# Reshaping a nanobody against the OCT domain of Obg

The surface this nanobody covers combines strands bearing aromatic and acidic side chains, neighbouring helices, and a loop where a phenylalanine sits beside a glutamate. It belongs to the OCT domain of the GTPase Obg from Listeria welshimeri serovar 6b.

Target sequence: KYIAEEPDFEITREPDGTFVLSGTKIERLFTMTNFERDASISRFARQLRAMGVDEALRKRGAKDGDIVRLLDYEFEFMD

Starting nanobody: EVQLVESGGGVVQPGGSLRLSCAASGFTSRFVGMYWYRQAAGIERELIASIDIFGSTDYVDSVKGRFTISRDNSENTMYLQMNSLRAEDTGLYYCATRRLTMRGSYLVWGQGTLVTVSS

This is the structural model for those sequences.
């Protein structure tokens, strides 16, 4: 019997071109991040890179300045 | 494109009051933090007030008790109420917000609004 693993994150795209990140793991990392501290933000960005989020966005056509949304927060794609 | 526009600056006498506004446009999500800086002639720009996404505020000692930062999340607008103004408060006042990126963050700045306190 085959059981597929859940992906670490999913990417969808809104009609206006915004990339939307979702997934239990990535959302949990987001909620644990203190976005008022530069060190915490940098750690979150490294965690996203380690999960392959940057690569997946790039493969989907993301360019510098494109908008990426996770929950209620907006990020600028920066390669 | 995210843009910040300050308004409300002007010339006032010592002891007077001004209310500065900072309107943000060009994005659809909540900001993580908003800040007021000021720059007197010949001096580096200094942070004077901040407000986080939960409404928690912080101030430098020189303005504490006289200045109040606030935000209206529904309009992406931040305010700085300045009371009991002094000559040393003269300067350019800038609003800023933190723009998140996939690599970290950076500040987006407004153009500045001039406050002159003179008798």
């Amino acid at each position: 019997k085959y059981i597929a693993e859940e992906p670490d994150f999913e990417i969808t795209r809104e009609p206006d071109g915004t990339f939307v990140l979702s997934g239990t793991k990535i959302e949990r990392l987001f909620t644990m991040t203190n976005f008022e501290r530069d060190a915490s933000i940098s750690r979150f960005a490294r965690q996203l890179r380690a999960m392959g989020v940057d690569e997946a966005l790039r493969k989907r056509g993301a360019k510098d300045g494109d908008i990426v949304r996770l929950l209620d927060y907006e990020f600028e794609f920066m390669d | 494109e995210v843009q910040l526009v300050e308004s409300g600056g002007g010339v006032v006498q010592p002891g007077g009051s001004l209310r500065l506004s900072c309107a943000a446009s060009g994005f659809t999500s909540r900001f993580v933090g908003m800040y007021w800086y000021r720059q007197a002639a010949g001096i580096e720009r200094e942070l004077i007030a901040s407000i986080d996404i939960f409404g928690s505020t912080d101030y430098v000692d020189s303005v504490k008790g006289r200045f109040t930062i606030s935000r209206d999340n529904s309009e992406n607008t931040m305010y700085l109420q300045m009371n009991s103004l002094r000559a040393e408060d003269t300067g350019l006042y800038y609003c800023a917000t933190r723009r998140l990126t996939m690599r970290g963050s950076y500040l987006v700045w407004g153009q500045g609004t001039l406050v002159t306190v003179s008798s």

All structures are computed, and each effect on binding is judged from a modelled interface rather than measured. Residues are numbered sequentially along each chain, without an antibody numbering scheme.

At the start, Leu100 and Met102 in the binder's third recognition loop, CDR3, form backbone hydrogen bonds with target Glu76. CDR1 lies against target Phe35, Tyr73 and Glu74, while CDR2 meets target Glu36 and Tyr73. Each step alters the working design, meaning the best design so far.

## Step 1: M34A+I53R

M34A+I53R is predicted to be helpful. In CDR2, binder Ile53 rests only against target Tyr73. The longer arginine keeps that contact, reaches target Phe30 and Phe35, and hydrogen-bonds to the backbone of target Phe30, Thr31 and Thr33. Binder position 34, in CDR1, has no consistent contact before or after.

Arginine is well suited to backbone carbonyls and aromatic rings, but the replacements arrive together, so their contributions cannot be separated. Both enter the working design.

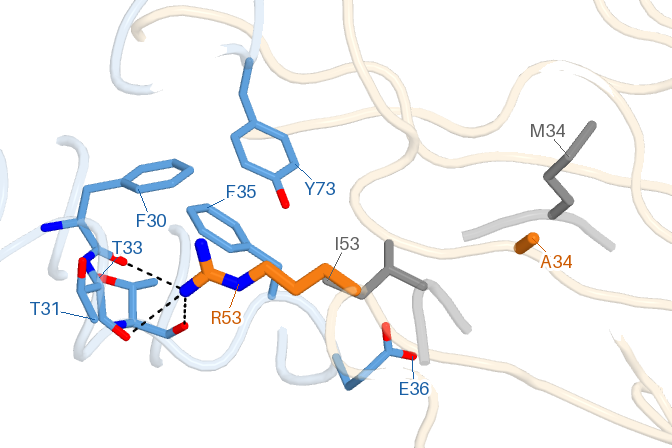
I53R and M34A near target Phe30, Thr31, Thr33, Phe35 and Tyr73, with old side chains gray, new ones orange and target residues blue. Each close-up shows one of several predicted models, with close polar atoms joined by dashes; some don't hold up in repeat predictions, and the text doesn't count them.

## Step 2: F31I+R53I

F31I+R53I is predicted to be harmful and is dropped. Returning binder position 53 to isoleucine preserves contact with target Phe35 and Tyr73 but removes its hydrogen bonds to the target backbone. In CDR1, position 31 only grazes target Tyr73 with either side chain. The lost bonds are a plausible cause, though an effect of Ile31 on loop shape cannot be excluded.

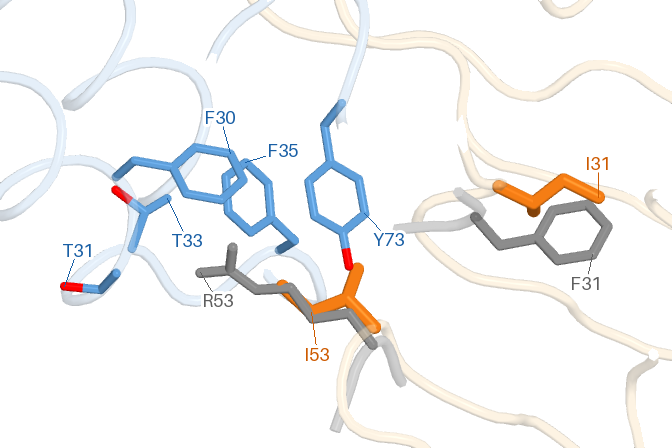
R53I and F31I beside target Phe30, Thr31, Thr33, Phe35 and Tyr73.

## Step 3: R98Q

On its own, R98Q is predicted to be harmful. Binder Arg98, in CDR3, forms a salt bridge with target Asp38, touches target Ile41 and hydrogen-bonds to the backbone of target Phe35. Glutamine keeps the hydrogen bond but loses the others, and binder Tyr35 lets go of target Glu36. A shorter, neutral side chain appears to suit this acidic patch less well, and Arg98 stays.

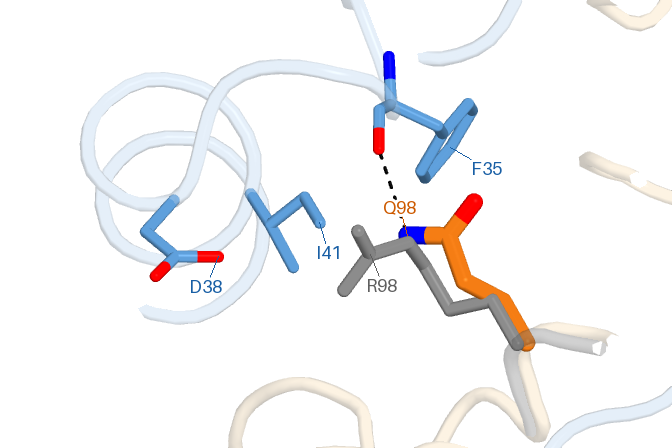
R98Q with target Phe35, Asp38 and Ile41.

## Step 4: F27H+T28R

The CDR1 pair F27H+T28R is predicted to be harmful. Binder position 27 hardly meets the target either way. Where Thr28 hydrogen-bonds to target Glu74, Arg28 forms salt bridges with target Glu14, Asp16 and Glu74. However, it also approaches the positive target Arg69, and binder Ser29 loses its hold on target Tyr73 and Glu74.

These costs may outweigh the new salt bridges, which is why a replacement's neighbours deserve inspection too. Neither replacement is kept.

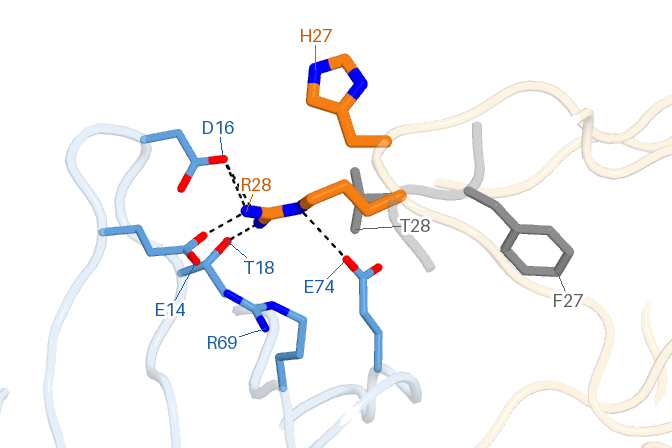
T28R and F27H near target Glu14, Asp16, Thr18, Arg69 and Glu74.

## Step 5: R53I+M102R

R53I+M102R is predicted to be very harmful and is discarded. The binder can no longer be placed reliably, so only the old contacts are informative. Binder Met102 lies among target Leu48, Leu57, Phe75 and Phe77, a hydrophobic patch where burying a charge would probably be costly. The hydrogen bonds of binder Arg53 are removed as well, so the blame may be shared.

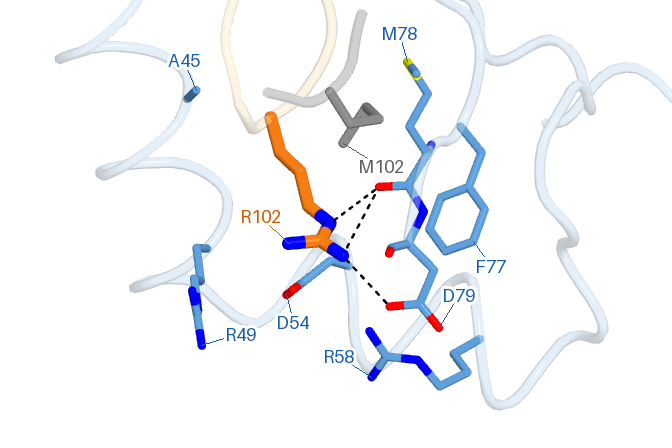
M102R with target Ala45, Arg49, Asp54, Arg58, Phe77 and Asp79.

## Step 6: V32N+G104L

Together, V32N+G104L is predicted to be severely harmful, and no dependable arrangement of the complex emerges. In the working design, CDR1 Val32 sits against target Phe35 and Tyr73, while CDR3 Gly104 skims target Ile41 and Ala45. Polar asparagine may suit the aromatic rings poorly, and leucine may crowd the helix or restrict the binder's loop. The working design stands.

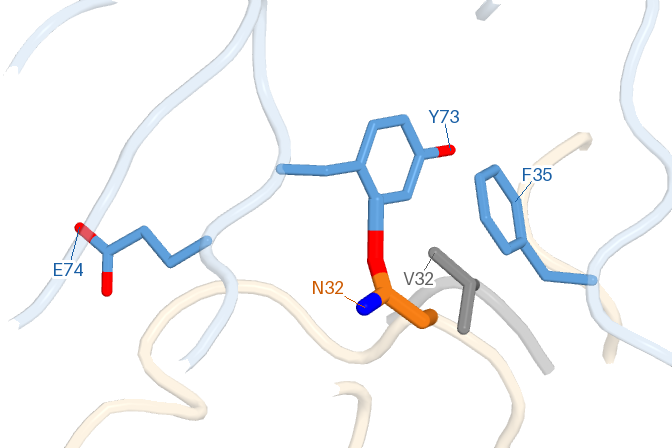
V32N beside target Phe35, Tyr73 and Glu74.

## Step 7: S29Y+D52N

S29Y+D52N is predicted to be harmless, but offers no gain and is not adopted. In CDR1, binder Ser29 contacts target Tyr73 and Glu74; tyrosine spreads further, hydrogen-bonding to target Glu14 and Arg69. In CDR2, position 52 touches target Glu36 as either aspartate or asparagine. Elsewhere, binder Arg98 loses its salt bridge with target Asp38, so gains and losses may cancel.

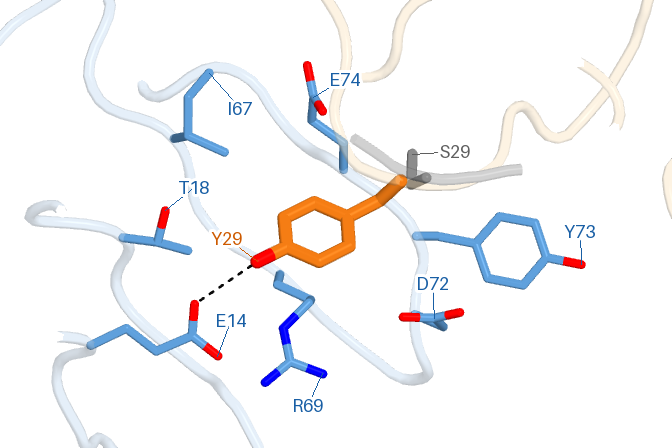
S29Y among target Glu14, Thr18, Arg69, Asp72, Tyr73 and Glu74.

## Step 8: F31P+S105G

F31P+S105G is predicted to be slightly helpful, and both replacements join the working design. Each reduces direct contact: CDR1 position 31 gives up its faint touch on target Tyr73, and CDR3 position 105 goes from resting on target Ile41 to merely brushing it and Asp38.

Nearby, binder Arg30 engages target Glu74 as binder Thr28 and Ser29 lose hydrogen bonds to it, and binder Arg53 now bonds to the backbone of target Asp72. Proline restricts a backbone and glycine frees it, so the small gain may come from how the loops settle.

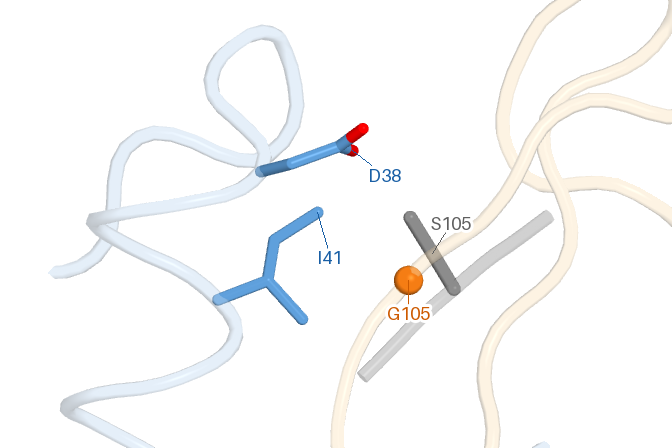
S105G next to target Asp38 and Ile41.

## Step 9: M102R+G105M

The CDR3 pair M102R+G105M is predicted to be very harmful and is rejected. The binder docks differently. Its Met102 lies against target Val68, Phe75 and Phe77, whereas Arg102 pairs with target Asp79, sits near the like-charged target Arg58 and loses the backbone bond to target Glu76. Binder Met105, unlike glycine, settles against target Phe35, Phe44 and Phe75. These new contacts apparently cannot compensate for the original seating of CDR3.

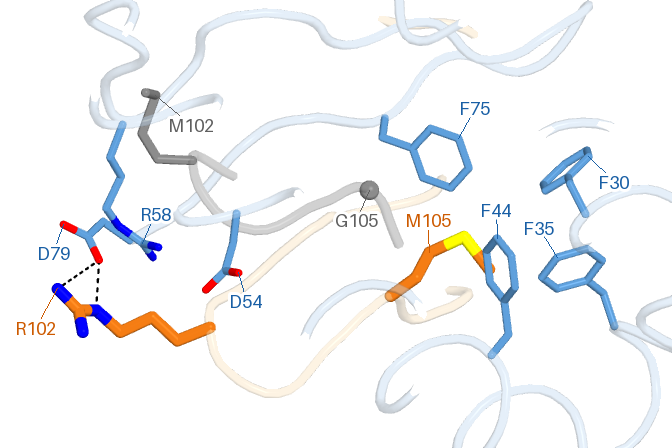
M102R and G105M, with the old binder laid onto the new pose, near target Phe35, Phe44, Arg58, Phe75 and Asp79.

## Step 10: R53K+M102V

R53K+M102V is predicted to be harmless, leaving the working design as it is. Binder Lys53 reproduces arginine's contacts with target Asp72 and Tyr73. Binder Val102 keeps the backbone bond to target Glu76 and the contact with target Phe77, though it falls short of target Val68 and Phe75. Chemical class seems to matter more than exact identity here: a long positive hydrogen-bond donor at 53 and a hydrophobic residue at 102.

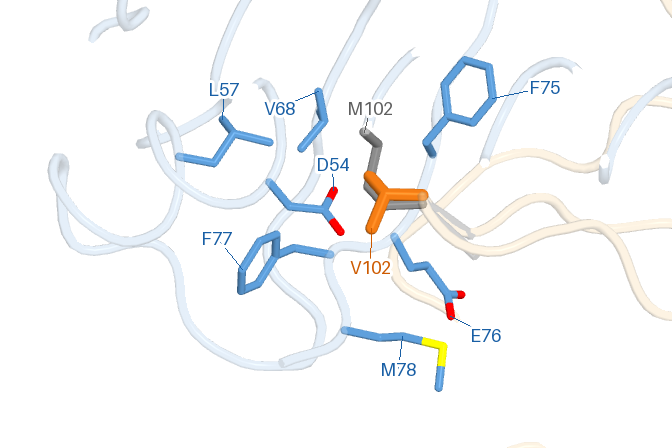
M102V with target Leu57, Val68, Phe75, Glu76 and Phe77.

## Step 11: M102R+G105S

M102R+G105S is predicted to be strongly harmful and is not carried forward. No trustworthy placement remains from which to read new contacts. Serine merely restores the binder's starting residue at 105, whereas arginine replaces the methionine lying on target Val68, Phe75 and Phe77. Arg102 has now fared badly alongside three different replacements. Although it is not tested alone, the pattern suggests that this patch resists a charged side chain.

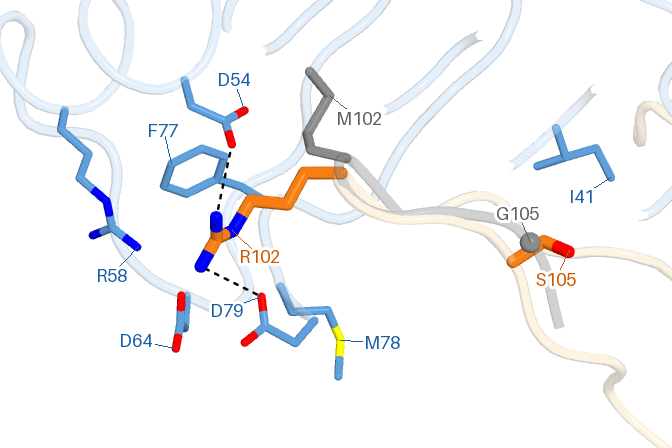
M102R and G105S with target Ile41, Asp54, Arg58, Phe77 and Asp79.

## Step 12: R103S

R103S is predicted to be harmful, though with some doubt, and is set aside. Binder Arg103, in CDR3, leans on target Met78 but lies near the positive target Arg49. Serine removes that possible repulsion yet makes only glancing contacts, and binder Arg53 also stops packing against target Asp72 and Tyr73. The lost packing may cost more than the charge relief returns.

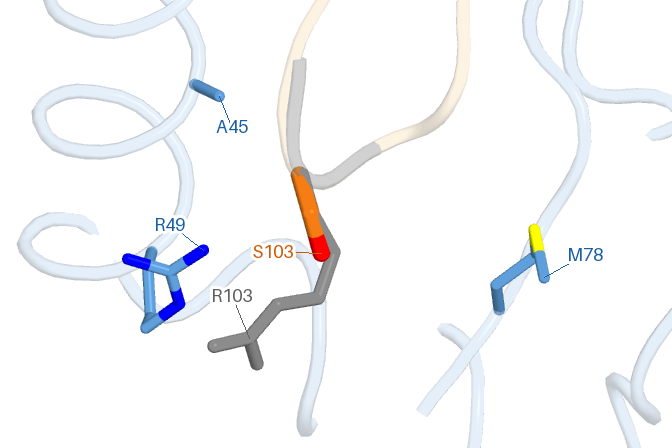
R103S near target Ala45, Arg49 and Met78.

## Step 13: R30N+G105S

The combination R30N+G105S is predicted to be harmless, without earning a place in the working design. In CDR1, Arg30 holds target Glu74 through a salt bridge and a backbone hydrogen bond, whereas Asn30 only grazes target Tyr73. Binder Arg53 loses contacts too. In exchange, binder Thr28 takes up hydrogen bonding to target Glu74, and binder Ser105 regains target Ile41. CDR1 seems to have alternative ways of engaging the same glutamate.

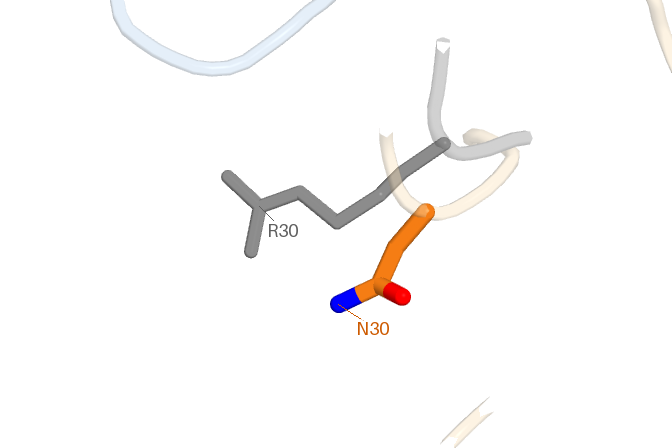
R30N, with the old binder laid onto the new pose and no target residue close enough to draw.

## Step 14: R98F

The single replacement R98F is predicted to be very harmful. Phenylalanine cannot reproduce the salt bridge from binder Arg98 to target Asp38, and the binder's position becomes uncertain. Glutamine, which can still hydrogen-bond, does less damage in step 3, albeit in an earlier design. This suggests that the site favors both polarity and positive charge, and Arg98 is retained.

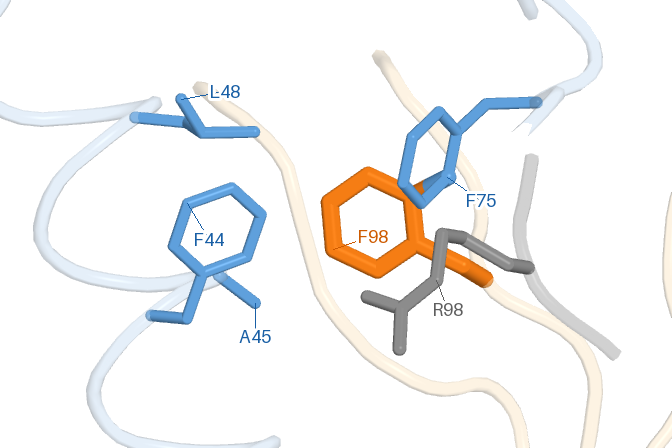
R98F, with the old binder laid onto the new pose, near target Phe44, Ala45, Leu48 and Phe75.

## Step 15: D52R

D52R is predicted to be helpful and enters the working design. By now binder Asp52, in CDR2, has no lasting target contact, whereas Arg52 forms a salt bridge with target Glu36. With no accompanying replacement, the gain belongs to this one. Neutral asparagine brings no improvement as part of step 7, consistent with a benefit from reaching the glutamate with an opposite charge.

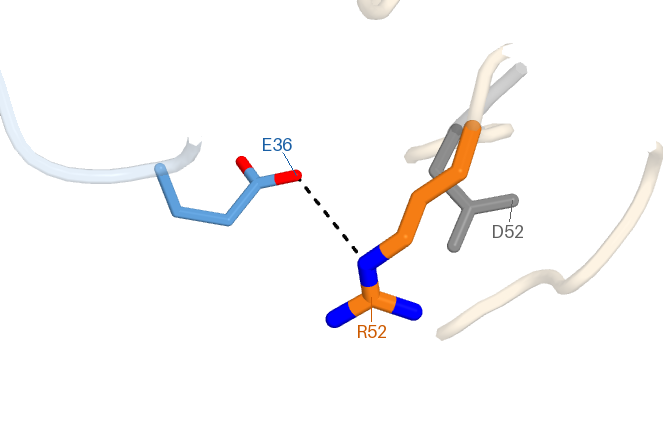
D52R beside target Glu36.

## Step 16: R103S

Repeated with Arg52 in place, R103S is predicted to be harmless, but it is no improvement and is not kept. Binder Ser103 again gives up both the packing against target Met78 and the closeness to target Arg49, just skimming target Ser42 and Ala45. The contacts do not clearly explain the difference from step 12, whose outcome is itself uncertain.

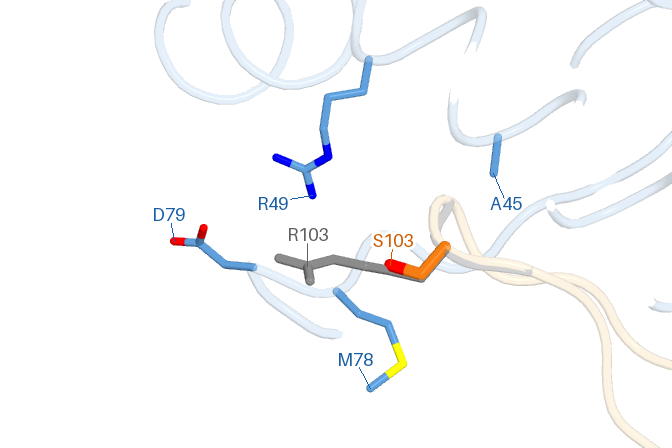
R103S with target Ala45, Arg49, Met78 and Asp79.

## The final design and what the target wants

The best design carries F31P+M34A+D52R+I53R+S105G. It is predicted to be far better than the start, and its interface is modelled with confidence.

Final sequence: EVQLVESGGGVVQPGGSLRLSCAASGFTSRPVGAYWYRQAAGIERELIASIRRFGSTDYVDSVKGRFTISRDNSENTMYLQMNSLRAEDTGLYYCATRRLTMRGGYLVWGQGTLVTVSS

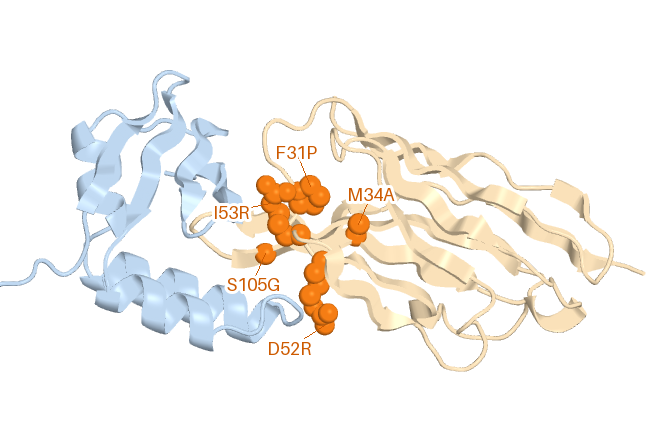
The whole final complex, with the target pale blue, the binder pale orange and side chains that differ from the start as orange spheres.

The predictions favor a CDR3 that pairs its backbone with target Glu76 at positions 100 and 102 and covers the adjacent hydrophobic surface. Binder Leu100 meets target Phe35, Ile41, Tyr73 and Phe75, while Met102 meets target Val68, Phe75 and Phe77; valine also appears acceptable at 102. From CDR1, Val32 adds nonpolar contact with target Phe35 and Tyr73.

Around this core, they favor long positive side chains with specific partners: binder Arg52 for target Glu36, Arg98 for target Asp38 and the nearby backbone, and arginine or lysine at 53 for the backbone of target Asp72. Binder position 30 looks more flexible, the case for Arg103 is weak, and small residues serve at 105.

The predictions argue against arginine at binder position 102 and against glutamine or, especially, phenylalanine at 98. The pairs V32N+G104L, F27H+T28R and F31I+R53I are also disfavored. Extra contacts do not reliably improve predicted binding when they displace those already holding the loops in place.